Side-chain substitutions in a minibinder against polynucleotide kinase

A surface that mixes hydrophobic side chains with acidic and basic ones poses an awkward problem: a binder has to cover the greasy parts without stranding charges or backbone polar groups away from water. The site studied here, a helix and its neighbouring loops on a polynucleotide kinase from Hyphomicrobiales, was such a surface. All structures and changes in binding were computed, and none was measured at the bench.

Target sequence: MNMQAGADARIIYLDVDGVVTTVAYQRQAGRDRLNPVQVARVAALVREFDARVVVSSTWRVDDCRPTLIEAGLPETCFHPDWRTAILPTSRDAETGAMRPAEQAGRGDEISEHATRNRITRYLILDDVEVGPAHAGRHVRPMAECGLSEADGILARRLLAGMADAPPRMGRAGTVPSSVDLRSRRD

Starting binder: MSFPERFNEFDLLLLEAFEGEDAEDKAEYYAKQEQLYKALKRYSDAEELGEGGEMPPEEAREEMDESKEQISDVLGVPFEEVEEILA

Predicted complex (target, then binder):
């Protein structure tokens, strides 16, 4: 068992629509259904890297964690601060509605969460652009297809390539990662 | 195979053409992934329209063949390999 209680955890910032569910999937499986194959790909990353999940999706307006767990995420995988904040720039000034993801401040919301929690090792799974501040940390599925096996391989490579440097002054704080996760069958 | 399953198969082949270091050039991979998606959608639409009688069978076959050629070109794999995956 790995006792890296002092090492910072790798974080996965997870979108939902266009990543672990799609319009086509919900048309066949029902409204608000998540695709268990795509969720399993995220779960495999969580298990391999002892990663923690933070939800960056519009689904985070409500507590969507039970839905993600039902679809296959480990119950213990969520970061204590499990969702990014909804910044004012993510709303349409005229209607008050959440902006479309490609116009929203998704990247700013992720930056705010990462700064507040002192996170330096993270991956973004999101079907839209998140800005140059996140270069090298973003896997972007085709929204119509969701997270593919190839996307999962790329995500794994990015997570594996993140430095295992010891915690240092000025970095995101060390978050213990104590869960001994095993790979699951797909 | 459903459309997402077909796309997944081809997307894996595309990713293999980009080795670890090459896969970090995300702009080229994603540009080709988009081309792959469009070609497969074209194939799938023609297949559905031909089976539904909304497109003449000869026209549907021609459209599907052209789409397979596009997939072959994007991936850099033989046309016959594309046919095996779609079979």
């Amino acid at each position: 068992m790995n006792m890296q209680a002092g090492a910072d955890a790798r974080i996965i910032y997870l979108d939902v629509d266009g990543v672990v569910t799609t319009v086509a999937y919900q048309r066949q499986a029902g409204r608000d259904r998540l695709n268990p194959v795509q969720v399993a790909r995220v779960a495999a990353l969580v298990r391999e890297f002892d990663a923690r999940v933070v939800v960056s999706s519009t689904w985070r307006v409500d507590d969507c964690r039970p839905t993600l767990i039902e679809a296959g995420l480990p119950e213990t995988c969520f970061h204590p601060d499990w969702r990014t904040a909804i910044l004012p720039t993510s709303r349409d000034a005229e209607t008050g509605a959440m902006r479309p993801a490609e116009q929203a401040g998704r990247g700013d919301e992720i930056s705010e969460h990462a700064t507040r929690n002192r996170i330096t090792r993270y991956l973004i799974l999101d079907d839209v652009e998140v800005g140059p501040a996140h270069a090298g940390r973003h896997v972007r599925p085709m929204a119509e297809c969701g997270l593919s096996e190839a996307d999962g391989i790329l995500a794994r490579r990015l997570l594996a390539g993140m430095a295992d440097a010891p915690p240092r002054m000025g970095r995101a704080g060390t978050v213990p990662s104590s869960v001994d996760l095993r790979s699951r069958r797909d | 195979m459903s459309f997402p399953e077909r796309f997944n198969e081809f997307d894996l082949l595309l990713l293999e053409a980009f080795e670890g270091e090459d896969a970090e050039d995300k702009a080229e991979y994603y540009a080709k992934q988009e081309q792959l998606y469009k070609a497969l959608k074209r194939y799938s639409d023609a297949e559905e329209l031909g089976e539904g009688g909304e497109m003449p069978p000869e026209e549907a076959r021609e459209e599907m063949d052209e789409s397979k050629e596009q997939i072959s070109d994007v991936l850099g794999v033989p046309f016959e390999e594309v046919e095996e995956i779609l079979a």

The binder had 87 residues, and every higher residue number below belongs to the target. At the start, the binder's first helix lay against target Glu149, Ala150 and Ile153, while its second followed the target loop from Arg140 to Cys145. Each step was made on the best design so far, called the parent sequence, and compared with it.

Step 1 was Y37R, replacing a second-helix tyrosine that rested on target Met142, Glu144 and Cys145. Computed binding was essentially unchanged, and the substitution was not kept. The arginine held only Met142 and formed no salt bridge with Glu144, while binder Pro4 picked up Cys145. The ring's other contacts were apparently dispensable.

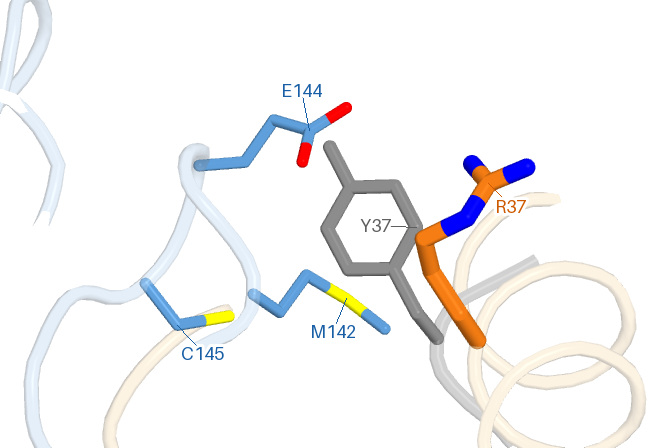
Y37R beside target Met142, Glu144 and Cys145, with the old side chain gray, the new one orange and target residues blue. Each close-up shows one of several predicted models, with close polar atoms joined by dashes; only those that persist from model to model count as bonds in the text.

Step 2, L12R, changed a first-helix leucine lying against target Glu149 and Ala150. The variant underperformed badly in silico and could not be placed reliably on the target. Despite the nearby acid, this position probably needed compact hydrophobic packing more than a complementary charge.

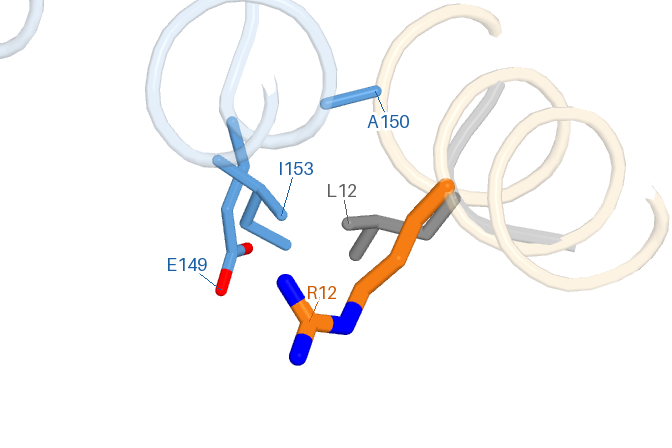
L12R with target Glu149, Ala150 and Ile153.

Step 3 made E21V in the loop between the two helices, where the glutamate had no steady target partner. Computed binding went up, and the variant became the parent sequence. Val21 settled against target Arg157 and Leu158, and the backbone of binder Phe18 gained a hydrogen bond to Arg157. A small hydrophobic group seemed to anchor the loop to the target helix.

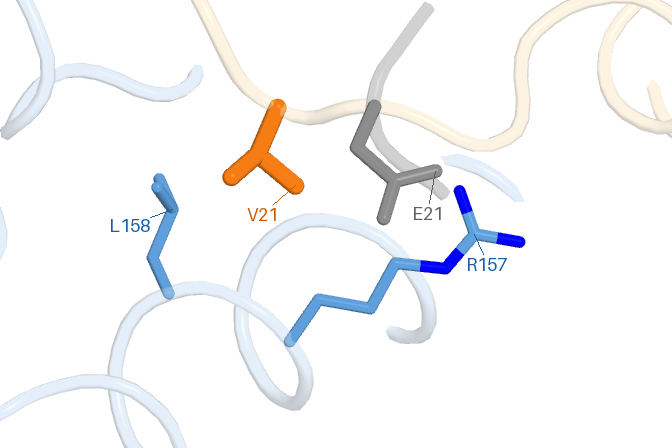
E21V with target Arg157 and Leu158.

In step 4, L15E replaced a first-helix leucine touching target Ala150 and Ile153. The predicted effect was strongly negative, and no well-defined complex emerged. Stripping water from a carboxylate against that nonpolar patch was the likely cost.

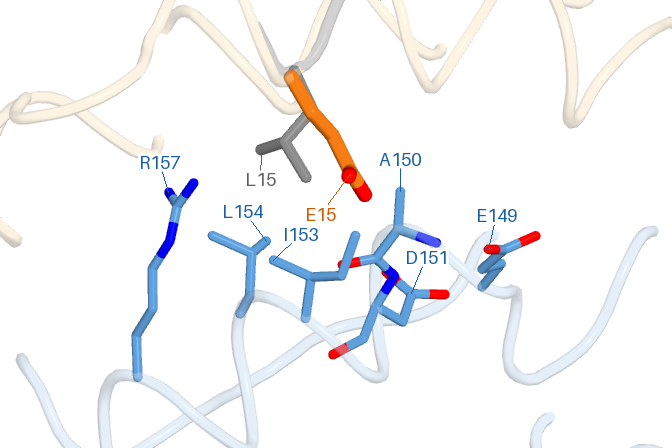
L15E among target Ala150, Asp151, Ile153 and Leu154.

Step 5 combined N8Q+E19R+Y29L+E34L. Binder Asn8 had hydrogen-bonded to the backbone and side chain of target Glu149, and Tyr29 had leaned on Leu154, while Glu19 and Glu34 only grazed Arg157 and Met142, respectively. By the model, this variant was far less likely to bind. Its placement was uncertain, and no single substitution could be blamed.

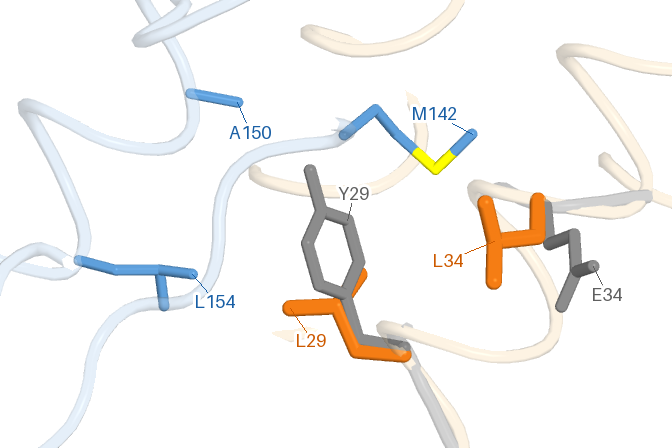
E34L and Y29L with target Met142, Ala150 and Leu154.

Step 6 was L15R+F18Q+Y30W+E34S. Binder Leu15 had covered target Ala150 and Ile153, the Phe18 backbone had bonded to Arg157, and Glu34 had brushed Met142. Tyr30 had touched Arg140 and Leu154 and hydrogen-bonded to the Arg140 backbone. Computed binding fell steeply, leaving no dependable complex to inspect. Charge at position 15 was a suspect after step 4, though the effects could not be separated.

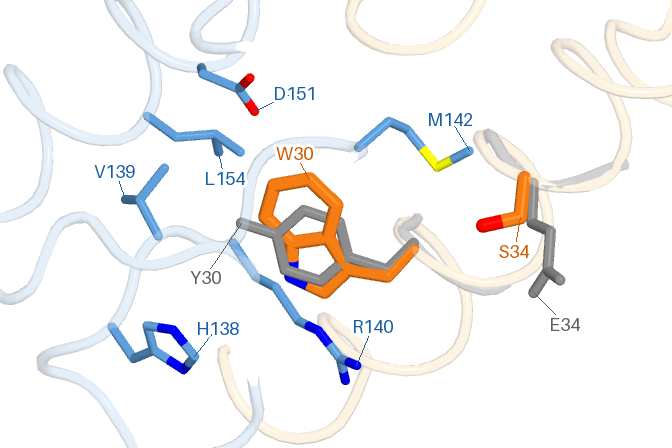
Y30W and E34S near target Arg140, Met142 and Leu154.

Step 7, K26P, altered a second-helix lysine that hydrogen-bonded to the backbone of target His138. It greatly underperformed the parent sequence in silico, with no convincing docked arrangement. Proline removed that bonding group and, lacking a backbone amide hydrogen, may also have distorted the helix.

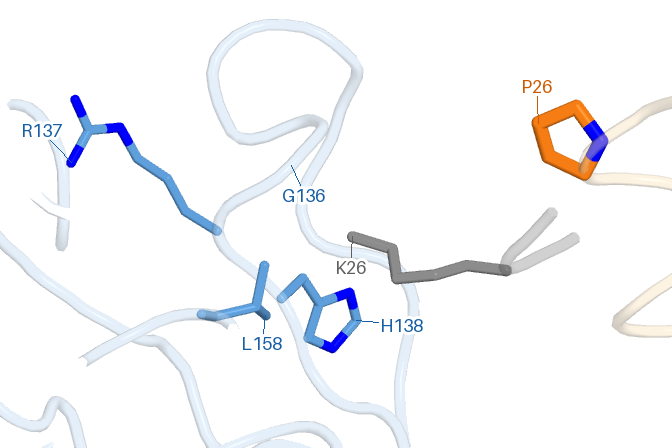
K26P with target Gly136, Arg137, His138 and Leu158.

Step 8 introduced Q33R at a second-helix glutamine resting on target Met142. The predicted effect was positive, and the substitution was carried forward. The binder shifted, with Arg33 still touching Met142 but now forming a salt bridge to Asp151 and hydrogen bonds to Ser148 and the Arg140 backbone. Arginine's reach and charge probably let it link the target's loop and helix.

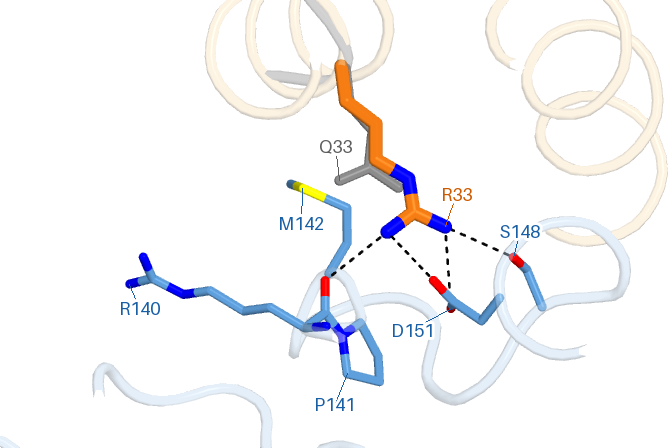
Q33R with target Arg140, Met142, Ser148 and Asp151.

Step 9, Y30F, removed the hydroxyl from the tyrosine that lay on target Arg140 and bonded to its backbone. Computed binding went down sharply. The binder moved, the ring sat on Leu154, and Arg33 lost its bond to Ser148, although binder Tyr37 gained one to Glu144. The hydroxyl appeared to hold the second helix in register with the target loop.

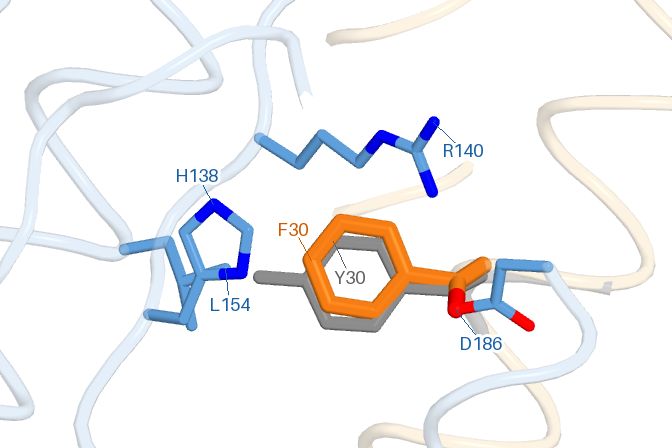
Y30F with target His138, Arg140 and Leu154.

Step 10 made D22V at a loop aspartate with no lasting target contact. The model rated the variant much less likely to bind and found no reliable position for it. Interface contacts did not explain this; the aspartate may have supported the loop's own shape.

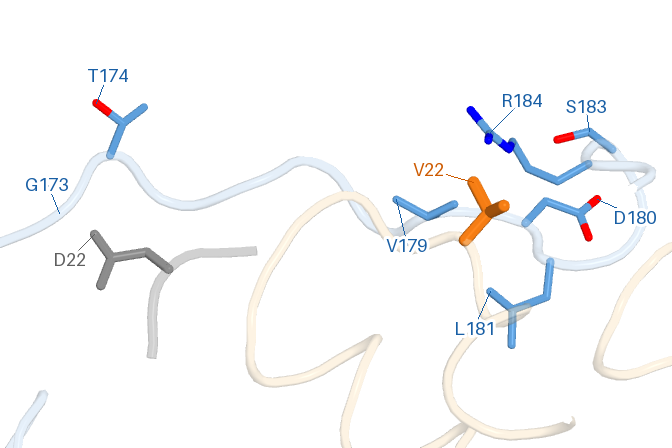
D22V with target residues including Val179, Asp180, Leu181 and Arg184.

In step 11, R33F replaced the arginine that engaged target Arg140, Met142, Ser148 and Asp151. The predicted effect was large and negative. In a shifted complex, Phe33 lay against Leu158, binder Phe7 left Met142, and Asn8 lost its bonds to Glu149. A ring with neither charge nor hydrogen-bond donors presumably could not serve this polar spot.

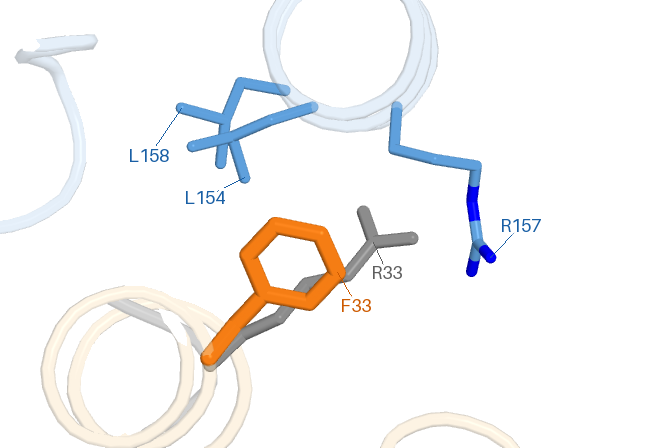
R33F with target Leu154, Arg157 and Leu158.

Step 12 was A23E, early in the second helix, where alanine made no consistent target contact. It outperformed the parent sequence in silico and was retained. Glu23 reached target Ala135 and hydrogen-bonded to the Gly136 backbone, plausibly extending the interface at its edge. The binder shifted and Arg33 released Ser148, suggesting that this bond was not essential.

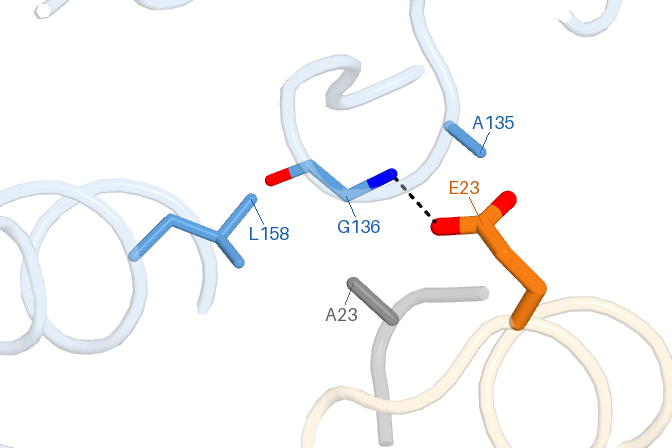
A23E with target Ala135, Gly136 and Leu158.

Step 13, K26L, again replaced the lysine bonded to the target His138 backbone. Computed binding held about level, and the parent sequence stayed as it was. Leu26 touched Gly136 and Leu154. Binder Phe3 and Pro4 gained Cys145 and Asn8 bonded to the Ala150 backbone, but Leu15 lost Leu154, Tyr37 lost Cys145, and Glu23 lost its Gly136 bond. These changes seemed to cancel. Since the lysine was replaceable, the result in step 7 more likely reflected proline's backbone.

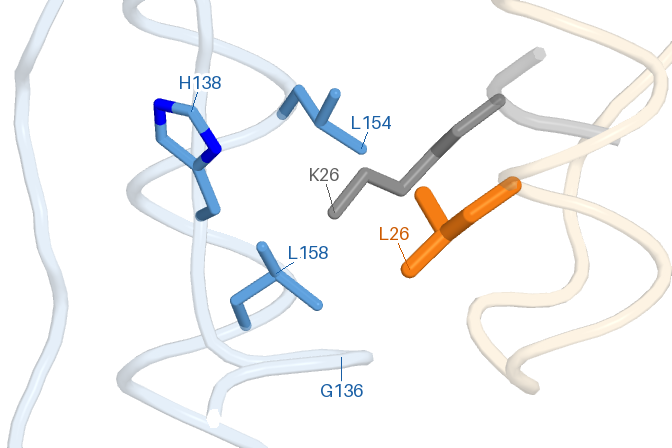
K26L with target Gly136, His138, Leu154 and Leu158.

Step 14 combined F18Q+G20E+V21I+R33M. In the binder loop, Phe18 had bonded through its backbone to target Arg157, Gly20 had skimmed that residue, and Val21 had touched both it and Leu158. Arg33 had held Arg140, Met142 and Asp151. The variant underperformed by a wide margin in silico. The binder moved, Gln18 and Glu20 made no steady contact, Ile21 only grazed the target, and binder Leu15 and Tyr29 left Leu154. Met33 kept just Met142. Losing the loop anchor and the salt bridge could both have contributed.

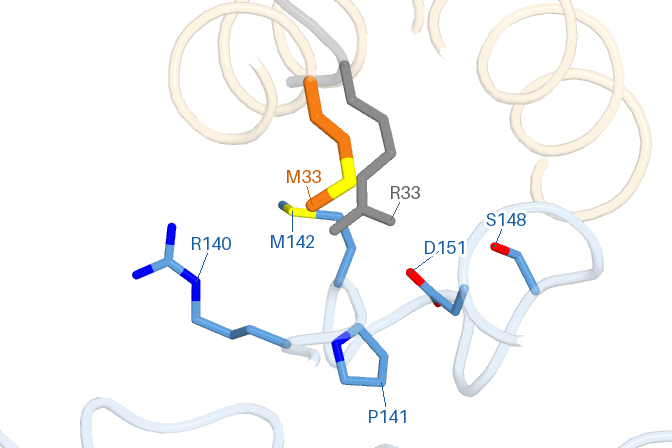
R33M with target Arg140, Met142, Ser148 and Asp151.

Step 15, Y30R, exchanged the tyrosine on target Arg140 for a different hydrogen-bond donor. Binding became far less likely, by the model. Arg30 found no stable partner and binder Phe18 lost its bond to Arg157, though Glu34 gained contact with Met142. Together with Y30F, this suggested that the position needed a hydroxyl presented on a rigid ring.

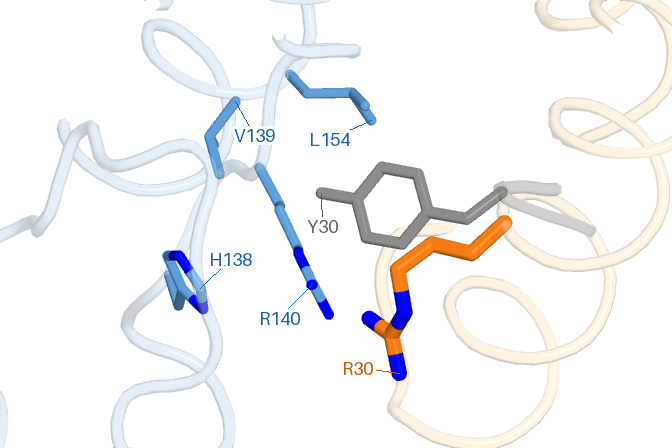
Y30R with target His138, Val139, Arg140 and Leu154.

Step 16 was N8D+A17K+F18L+K26L. Binder Asn8 had hydrogen-bonded to target Glu149, the Phe18 backbone to Arg157, and Lys26 to the His138 backbone; Ala17 had no regular partner. Computed binding rose, and all four substitutions entered the parent sequence. Asp8 bonded to Ser148 and to the backbone of Glu149 and Ala150, despite the like charge on Glu149. Lys17 made no steady contact, Leu18 kept the backbone bond, and Leu26 lay on Leu154. Binder Phe3 and Pro4 took over Cys145 from Phe7, Asp11 came near the acidic Asp151, Val21 left Arg157, and Glu23 lost its Gly136 bond. A carboxylate suits the free backbone amides at the start of a helix, which made Asp8 a plausible contributor, but only K26L had been tried alone, to little effect.

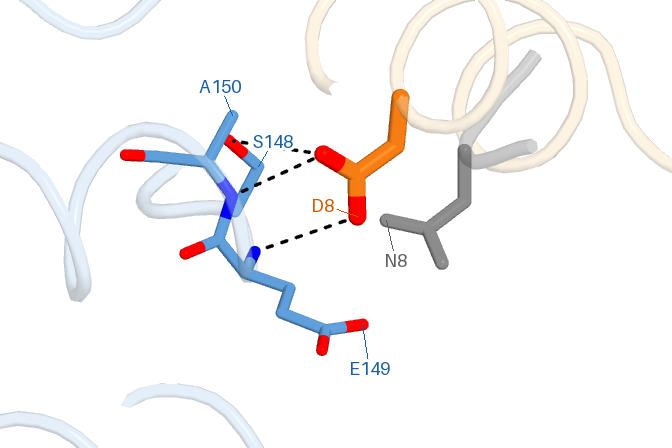
N8D with target Ser148, Glu149 and Ala150.

Step 17, L15K, replaced the leucine now covering target Ala150, Ile153 and Leu154. The predicted effect was heavily negative. Lys15 still touched Ile153 and Leu154, and binder Phe7 regained Cys145, but the lysine left Ala150 and brought its charge close to Arg157. Since glutamate had also fared poorly, the patch probably disfavored charge of either sign.

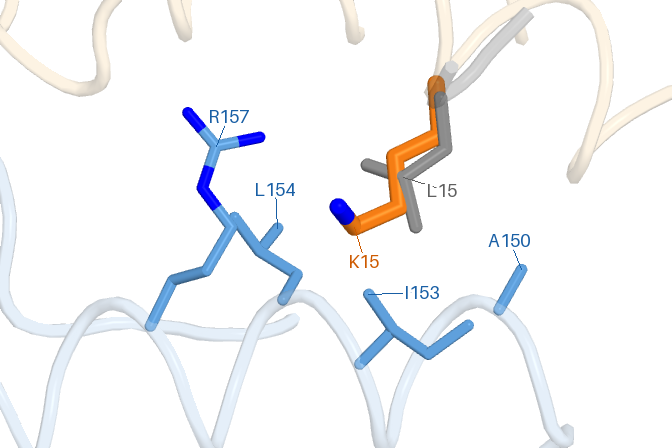
L15K with target Ala150, Ile153, Leu154 and Arg157.

The best design was that of step 16, carrying N8D+A17K+F18L+E21V+A23E+K26L+Q33R. It far outperformed the starting binder in silico, and its interface was predicted with confidence.

Final binder: MSFPERFDEFDLLLLEKLEGVDEEDLAEYYAKREQLYKALKRYSDAEELGEGGEMPPEEAREEMDESKEQISDVLGVPFEEVEEILA

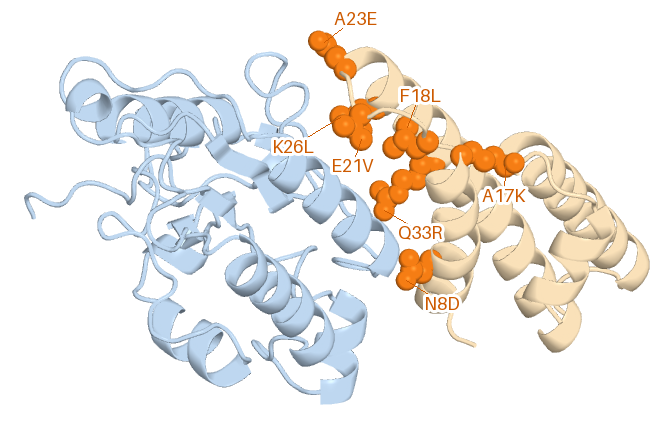
The final complex, with the target pale blue, the binder pale orange and side chains that differ from the start as orange spheres.

For this target, the predictions favored leucines at binder positions 12 and 15, covering the target helix around Ala150, Ile153 and Leu154, and a small hydrophobic residue at 21 beside Leu158. They favored precise polar groups along the target loop: tyrosine at 30 for the Arg140 backbone, arginine at 33 to join that backbone to Asp151, and glutamate at 23 near Ala135. Aspartate at 8 suited the start of the target helix, although it was supported only as part of a combination. Positions 26 and 37 tolerated leucine and arginine, respectively. The changes to avoid, by the model, were arginine at 12, either charge at 15, valine in place of Asp22, proline at 26, and replacements that gave up the polar contacts of Tyr30 or Arg33.